# Reading side-chain swaps in a minibinder against a histidine kinase

The target is a histidine kinase from Flavobacteriaceae, possibly just one domain of it.

Target sequence: MENNHTTLSRPRKIEKLHWHIQHWKSDLQFLEDEIIFVEQLLNSNIFESNKSGMSDKLEDYLTRLATFNDRKTKVRLLISKHENQLGTVMESTNDNVITDFHHRHDDLELEVLDCTDNFKSLKAEIFNFVSGILKNRKSNTD

Starting binder sequence: MESEESEKEISRRKKKIDEKIERGFRSGEDDDDVLRFLLRIALDSDREIGRFILKFLAKLFRRIQR

Structure prediction before any mutation:
Amino acid sequence: MENNHTTLSRPRKIEKLHWHIQHWKSDLQFLEDEIIFVEQLLNSNIFESNKSGMSDKLEDYLTRLATFNDRKTKVRLLISKHENQLGTVMESTNDNVITDFHHRHDDLELEVLDCTDNFKSLKAEIFNFVSGILKNRKSNTD
Amino acid sequence: MESEESEKEISRRKKKIDEKIERGFRSGEDDDDVLRFLLRIALDSDREIGRFILKFLAKLFRRIQR
Repeated sequence: MENNHTTLSRPRKIEKLHWHIQHWKSDLQFLEDEIIFVEQLLNSNIFESNKSGMSDKLEDYLTRLATFNDRKTKVRLLISKHENQLGTVMESTNDNVITDFHHRHDDLELEVLDCTDNFKSLKAEIFNFVSGILKNRKSNTD
Repeated sequence: MESEESEKEISRRKKKIDEKIERGFRSGEDDDDVLRFLLRIALDSDREIGRFILKFLAKLFRRIQR
């Protein structure tokens, strides 16, 4: 609810907020790198000899991945805006400004966690799907 | 992030994964088998191991695309 913020000195509270923001930026960069790999995987020649219902499943995954990428981009922009606003908070003596920033910080933290968790689920679906195709290729050809 | 004990465990896991991958490349192990191994570890791994694995996934994937 609030207690950690009221027990820390102002410089330490600011340092903690800055640390969270840098951590979120790092997490989003990793997601960006993962999305690039997953897109390459789904468009790969692993699926070249598959002419039937596999096409619909691949289109579904690519669409869901694109929708997720749009969400990730919006979250990255929110983090950037939030980081810029931290500078204003550091110079403010208005308690309402500081309190409002902390509330937005907590909300953004949850949004980052939900974003990373949603991708984890989609990644698991795709990796399990591809792994099964690779296993069946080896089994069927020999 | 994590404590020093977790950091040491992550480093050990990275080293083990790297050794298995290097053996696969040297011995001519089937690229499909190495890819399945990496995909499985990426699913079971935390963020730090996942970052490490992604580097090898990208490298292996280029080989498969030939």

All structures and binding outcomes here are computed predictions, and none comes from an assay.

## Mutant 1: Gln65 to Asn

Swapping the binder's Gln65 to Asn gives a mutant predicted to match the starting design. In helix 3, Gln65 rests against target Ser44, while the shorter Asn hydrogen-bonds to the backbone of target Asn45, apparently an even trade. The start remains the working design, which changes only when a mutant outranks it.

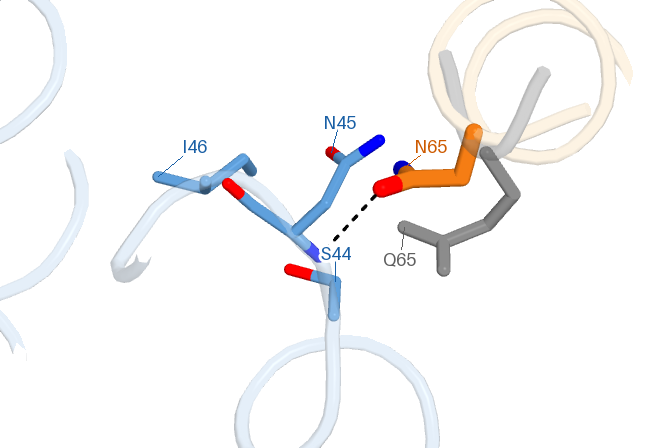
Gln65 to Asn, with the old side chain in gray, the new one in orange, and target Ser44, Asn45 and Ile46 in blue. Throughout, dashed lines are the polar contacts of just the one model drawn; the text goes by what most predictions agree on, which may be fewer bonds.

## Mutant 2: Met1 to Arg

With Met1 to Arg, binding is expected to be unaffected. Neither side chain makes lasting contact with the target from the binder's N-terminal loop, so the added charge has no evident partner.

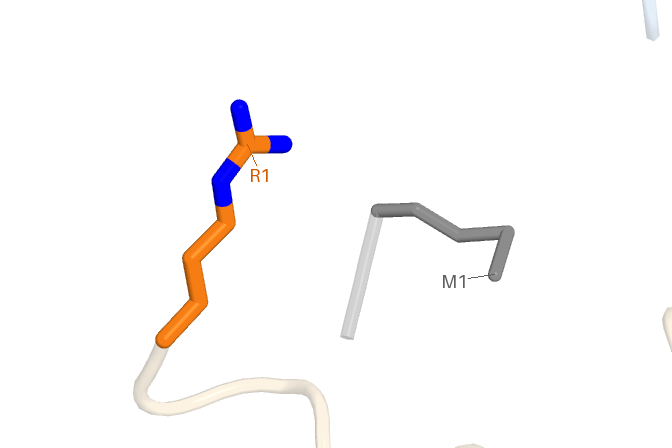
Met1 to Arg, with the old binder overlaid on the new pose and no target residue near enough to draw.

## Mutant 3: Asp32 to Pro, Gln65 to Phe

Here the swaps are Asp32 to Pro and Gln65 to Phe, and the result is a looser predicted binder than the working design. In helix 2, Asp32 lies against target Leu134 and forms a salt bridge with Arg137; Pro only grazes the leucine. Phe65 leaves target Ser44 for Asn45, Ile46 and Leu134, adding a backbone hydrogen bond to Asn45.

Proline's rigid backbone or the bulky ring could be responsible, but their effects cannot be separated. Both swaps are dropped.

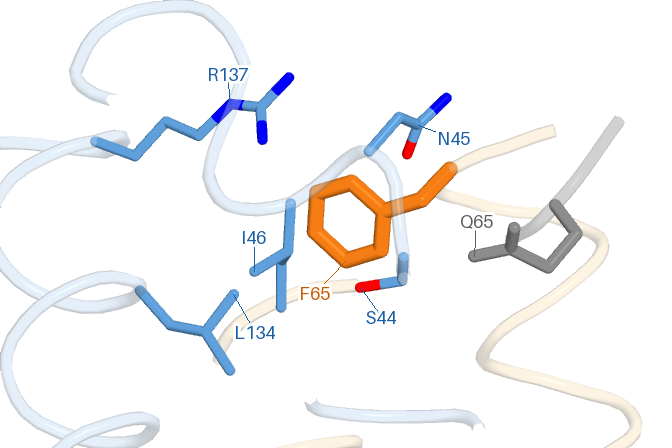
Gln65 to Phe, with target Ser44, Asn45, Ile46, Leu134 and Arg137.

## Mutant 4: Arg47 to Gln

With Arg47 to Gln, the binder is predicted to rank alongside the working design. This helix 3 position still touches target Asp27 and Phe30, but the neutral amide gives up the salt bridge to Asp27. That pairing seems to be worth little, as is common where water competes for the charges.

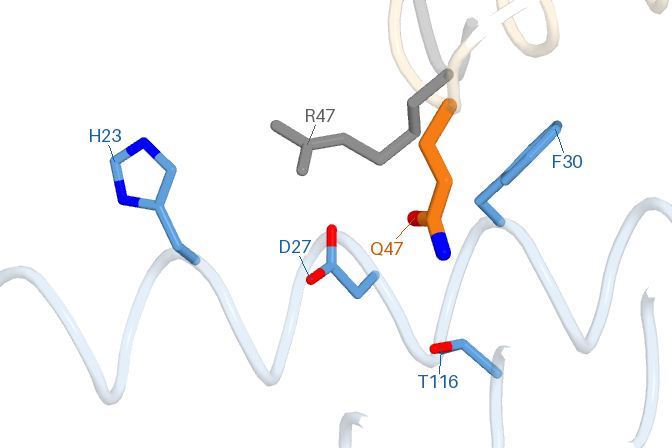
Arg47 to Gln, with target His23, Asp27 and Phe30.

## Mutant 5: Met1 to Gln, Leu54 to Met

The pair Met1 to Gln and Leu54 to Met matches the working design in the predictions. Binder position 1 still has no stable contact. Leu54, in helix 3, sits against target Phe30, Asp33, Glu34 and Phe37, and Met keeps all but Asp33. A flexible hydrophobic chain appears to serve the two aromatic rings about as well as leucine.

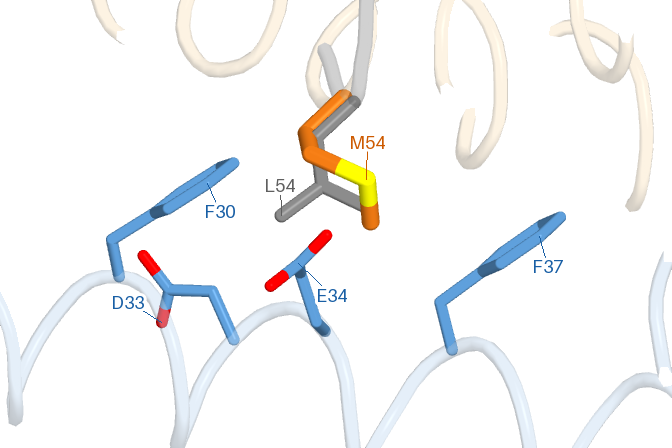
Leu54 to Met, with target Phe30, Asp33, Glu34 and Phe37.

## Mutant 6: Leu39 to Met, Phe61 to Leu

With Leu39 to Met and Phe61 to Leu, interaction with the target is predicted to be favoured. In helix 2, Met39 keeps leucine's contacts with target Phe127 and Val130 and exchanges Phe37 for Ser131. In helix 3, Leu61 holds on to target Phe37, Gln40 and Leu41 but lets go of Ser44. The binder's Arg36 also gains a hydrogen bond to target Ser131.

Both positions stay hydrophobic, so shape probably matters here, though this mutant alone cannot say which swap helps. It becomes the working design.

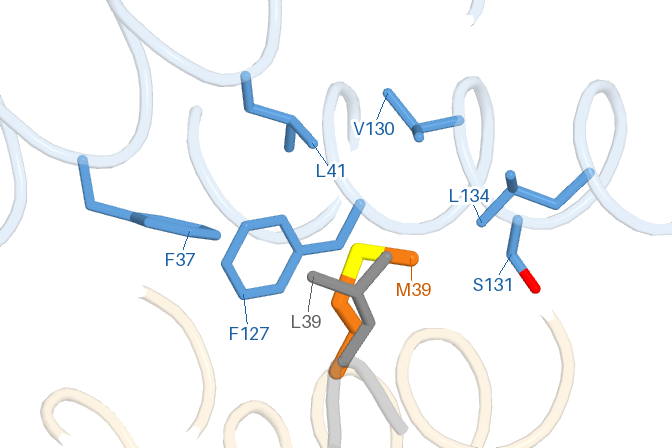
Leu39 to Met, with target Phe37, Phe127, Val130 and Ser131.

## Mutant 7: Arg36 to Leu, Leu61 to Phe

This mutant combines Arg36 to Leu with Leu61 to Phe, and it is modelled as a far looser binder than the working design. Leu36, in helix 2, still lies against target Ser131, Leu134 and Lys135, but cannot make arginine's hydrogen bonds to the Ser131 side chain and backbone. Phe61 regains target Ser44, while the binder's Gln65 loses it.

Removing a positive charge near target Lys135 evidently does not compensate. The lost hydrogen bonds and the returning ring may both contribute, and neither swap is kept.

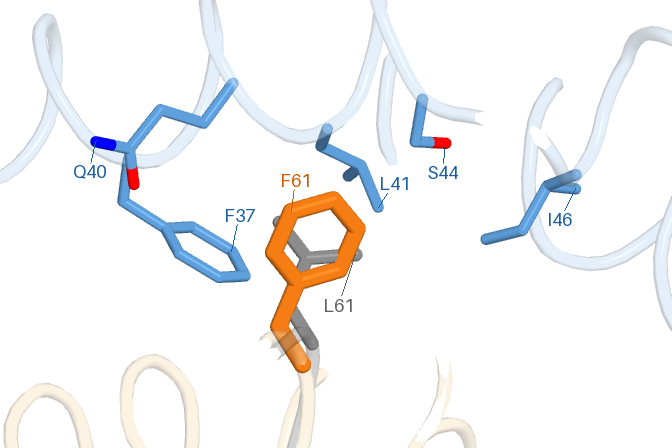
Leu61 to Phe, with target Phe37, Gln40, Leu41 and Ser44.

## Mutant 8: Arg47 to Glu, Gln65 to Asn

Carrying Arg47 to Glu and Gln65 to Asn, the binder is expected to rank level with the working design. Arg47 touches target His23 and pairs with Asp27, whereas Glu leans on Phe30 and brings a like charge near Asp27. Asn65 keeps target Ser44 and adds packing and hydrogen bonds with Asn45. Either the effects cancel or neither matters much, and the earlier single swaps suggest the latter.

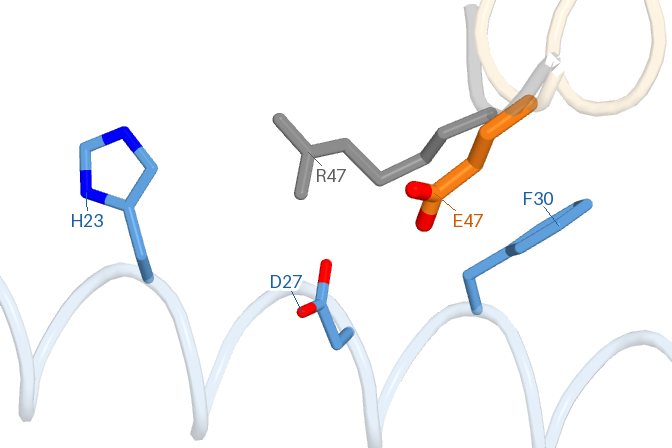
Arg47 to Glu, with target His23, Asp27 and Phe30.

## Mutant 9: Leu35 to Ala, Leu54 to Ile

Together, Leu35 to Ala and Leu54 to Ile are computed to equal the working design. In helix 2, Ala35 hardly reaches target Leu134, which leucine contacts. The β-branched Ile54 keeps target Glu34 and Phe37 but loses Phe30 and Asp33.

Elsewhere, binder Arg51 loses its hydrogen bond to the backbone of target Ser26, and binder Ile64 picks up target Ile46. That new hydrophobic contact may offset some of the losses.

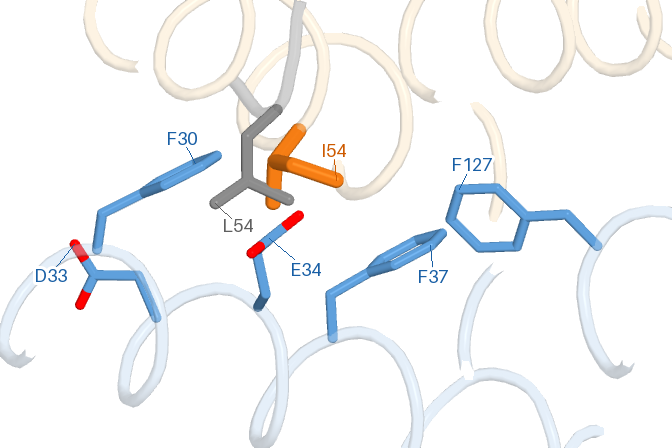
Leu54 to Ile, with target Phe30, Asp33, Glu34 and Phe37.

## Mutant 10: Met39 to Leu

Returning Met39 to Leu leaves predicted binding about the same. Leucine touches target Phe37 again in place of Ser131, and binder Arg36 loses its packing on Ser131 and its hydrogen bond to that side chain.

This mutant differs from the start only by Phe61 to Leu, so that swap probably supplies most of the gain in mutant 6. The working design keeps Met39.

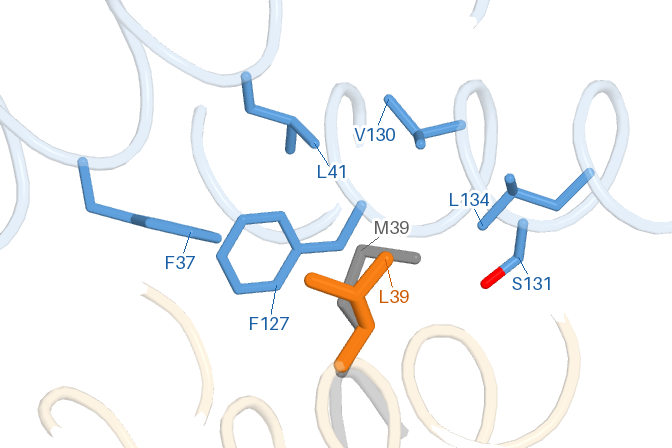
Met39 to Leu, with target Phe37, Phe127, Val130 and Ser131.

## Mutant 11: Asp32 to Ser, Gln65 to Asn

The swaps are Asp32 to Ser and Gln65 to Asn, and the mutant is predicted to bind about as tightly as the working design. Ser32 stays against target Leu134 without the salt bridge to Arg137. Asn65 again adds hydrogen bonds with target Asn45, and binder Leu61 now reaches target Ser44. The bridge looks dispensable, so its loss alone is an unlikely explanation for mutant 3.

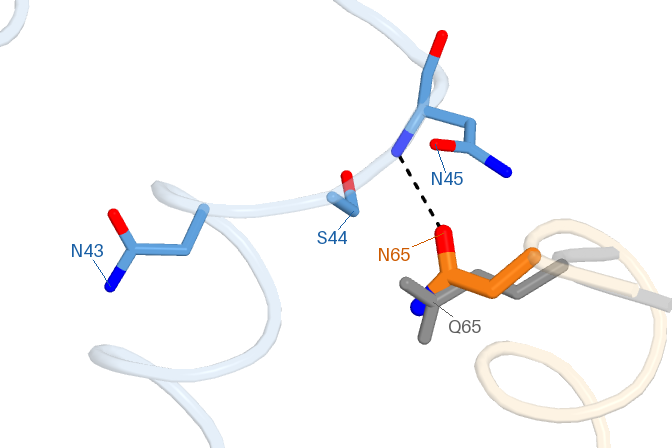
Gln65 to Asn, with target Asn43, Ser44 and Asn45.

## Mutant 12: Arg36 to Trp, Leu54 to Tyr

With Arg36 to Trp and Leu54 to Tyr, the binder is predicted to rank far below the working design. Trp36 touches target Ser131 but loses the hydrogen bonds to it, along with the contacts to Leu134 and Lys135. Tyr54 gives up target Asp33, reaches Phe127 and hydrogen-bonds to Glu34.

This large drop shares the loss of Arg36 with mutant 7, which points toward the arginine, although tyrosine may also crowd its site. Both swaps are discarded.

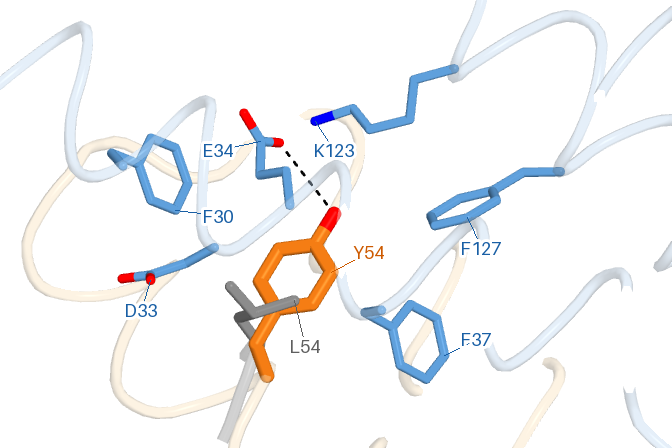
Leu54 to Tyr, with target Phe30, Glu34, Phe37 and Phe127.

## Mutant 13: Asp32 to Ser, Arg47 to Glu

Combining Asp32 to Ser with Arg47 to Glu gives a predicted match for the working design. The salt bridges to target Arg137 and Asp27 both go. Ser32 only brushes target Leu134, and Glu47 rests on target Phe30, close to Asp27. Binder Arg51 takes over the pairing with Asp27, which may cushion the charge reversal.

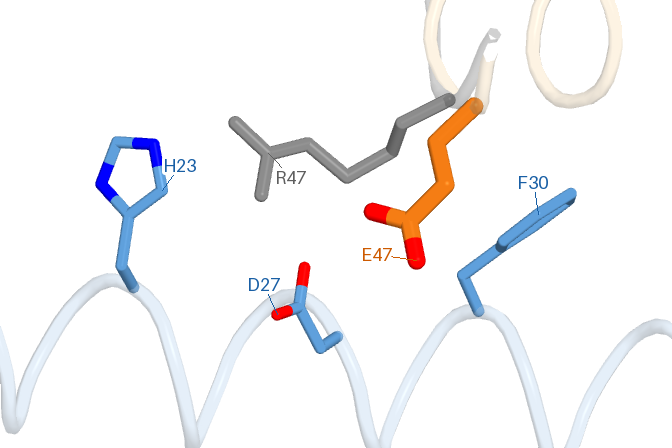
Arg47 to Glu, shown beside target His23, Asp27 and Phe30.

## Mutant 14: Asp33 to Gln

Changing the binder's Asp33 to Gln is expected to leave the interaction unaffected. In helix 2, Asp33 touches target Lys138 and forms a salt bridge with it, while Gln finds no lasting partner. Binder Arg51 gains a bridge to target Asp27, so the loss is probably either minor or compensated.

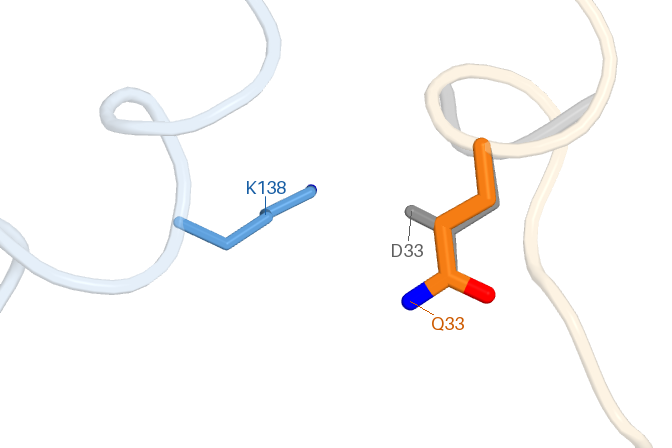
Binder Asp33 to Gln, with target Lys138.

## Mutant 15: Ser3 to Asp

The swap is Ser3 to Asp, and modelled binding is about as tight as the working design's. This position lies in helix 1, where neither residue makes sustained contact with the target, consistent with the lack of effect.

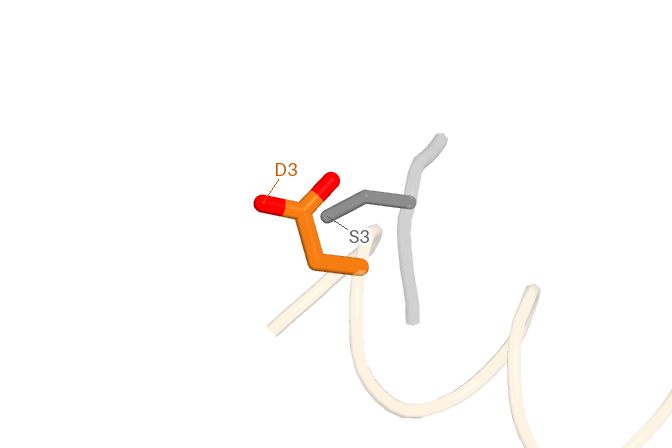
Ser3 to Asp, with no target residue close enough to show.

## Mutant 16: Met39 to Ala, Ala42 to Arg

With Met39 to Ala and Ala42 to Arg, the binder is expected to rank far below the working design. Before the swaps, Met39 covers target Phe127, Val130 and Ser131, and Ala42, a turn along helix 2, just skims target Lys123 and Phe127.

The mutant cannot be placed reliably on the target, so its contacts are unknown. Ala39 plausibly removes hydrophobic packing, while Arg42 may force bulk and positive charge next to the target's lysine. Neither is kept.

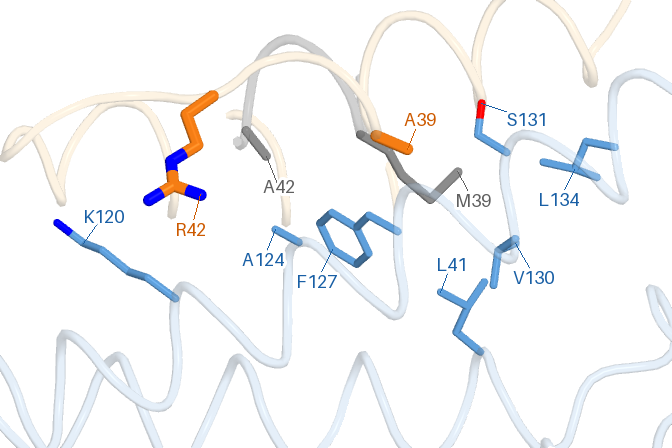
Met39 to Ala and Ala42 to Arg, overlaid on the earlier design's pose, with target Lys120, Ala124, Phe127, Val130 and Ser131.

## Mutant 17: Asp33 to Asn, Leu43 to Phe

The binder with Asp33 to Asn and Leu43 to Phe is predicted to underperform the working design. Asn33 loses the contact and salt bridge with target Lys138. In helix 2, Phe43 keeps target Ala124 and Phe127 but loses leucine's contact with Lys123.

Since mutant 14 tolerates losing the same bridge, the rigid ring is the likelier cause, though it is not tested alone. The working design stays as it is.

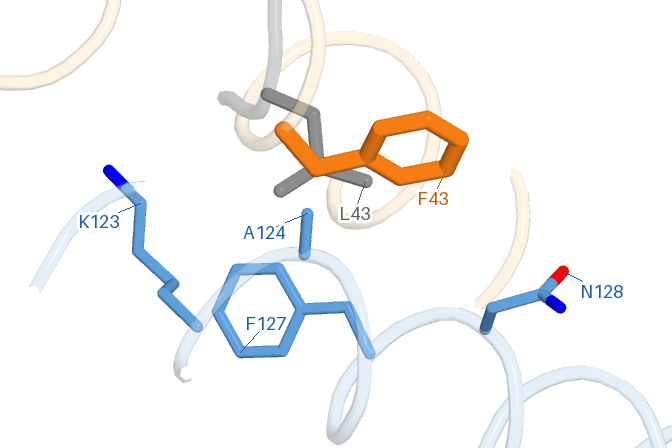
Leu43 to Phe, with target Lys123, Ala124, Phe127 and Asn128.

## Mutant 18: Phe56 to His

With Phe56 to His, interaction with the target is predicted to be favoured. Neither residue at this helix 3 position holds a steady contact with the target, but Asp30, in a binder loop, gains a salt bridge to target Lys138. Direct contacts do not explain the gain; the smaller, more polar ring may alter how the binder settles. The swap is kept.

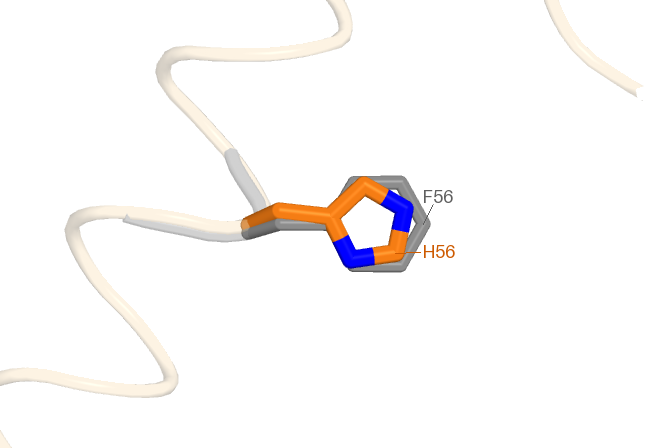
Phe56 to His, with no target residue within drawing distance.

## What this target wants from a binder

The best design overall is mutant 18, carrying Leu39 to Met, Phe56 to His and Phe61 to Leu. It is predicted to bind far better than the start, with a confidently modelled interface.

Final binder sequence: MESEESEKEISRRKKKIDEKIERGFRSGEDDDDVLRFLMRIALDSDREIGRFILKHLAKLLRRIQR

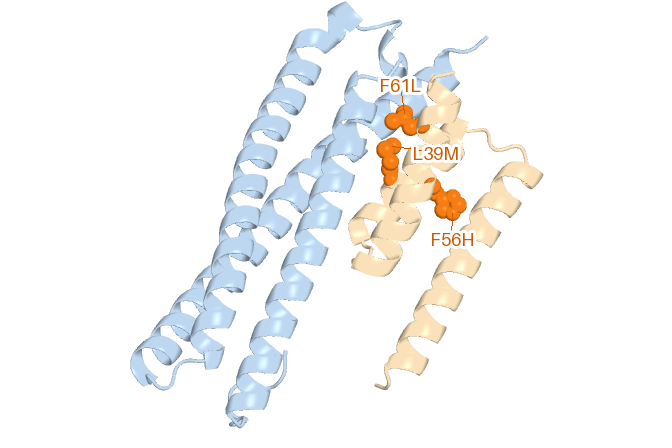
The final complex, with the target in pale blue, the binder in pale orange and side chains that differ from the start as orange spheres.

The predictions favour medium-sized hydrophobic side chains on binder helices 2 and 3, facing target Phe30, Phe37 and Phe127. That means Met or Leu at 39, Leu at 43 and 61, and Leu, Met or Ile at 54. Binder Leu57 also meets target Phe37 but is never varied. They also favour keeping Arg36, which hydrogen-bonds to target Ser131, and His over Phe at 56, away from direct contact.

The binder's other polar contacts look more forgiving: Ser at 32, Gln at 33, Gln or Glu at 47 and Asn at 65 all appear without predicted cost.

The predictions argue against aromatic rings at binder positions 43, 54, 61 and 65, hydrophobic replacements for Arg36, Pro at 32, and Ala at 39 together with Arg at 42. These warnings come from paired swaps, so the blame on any one residue is an inference.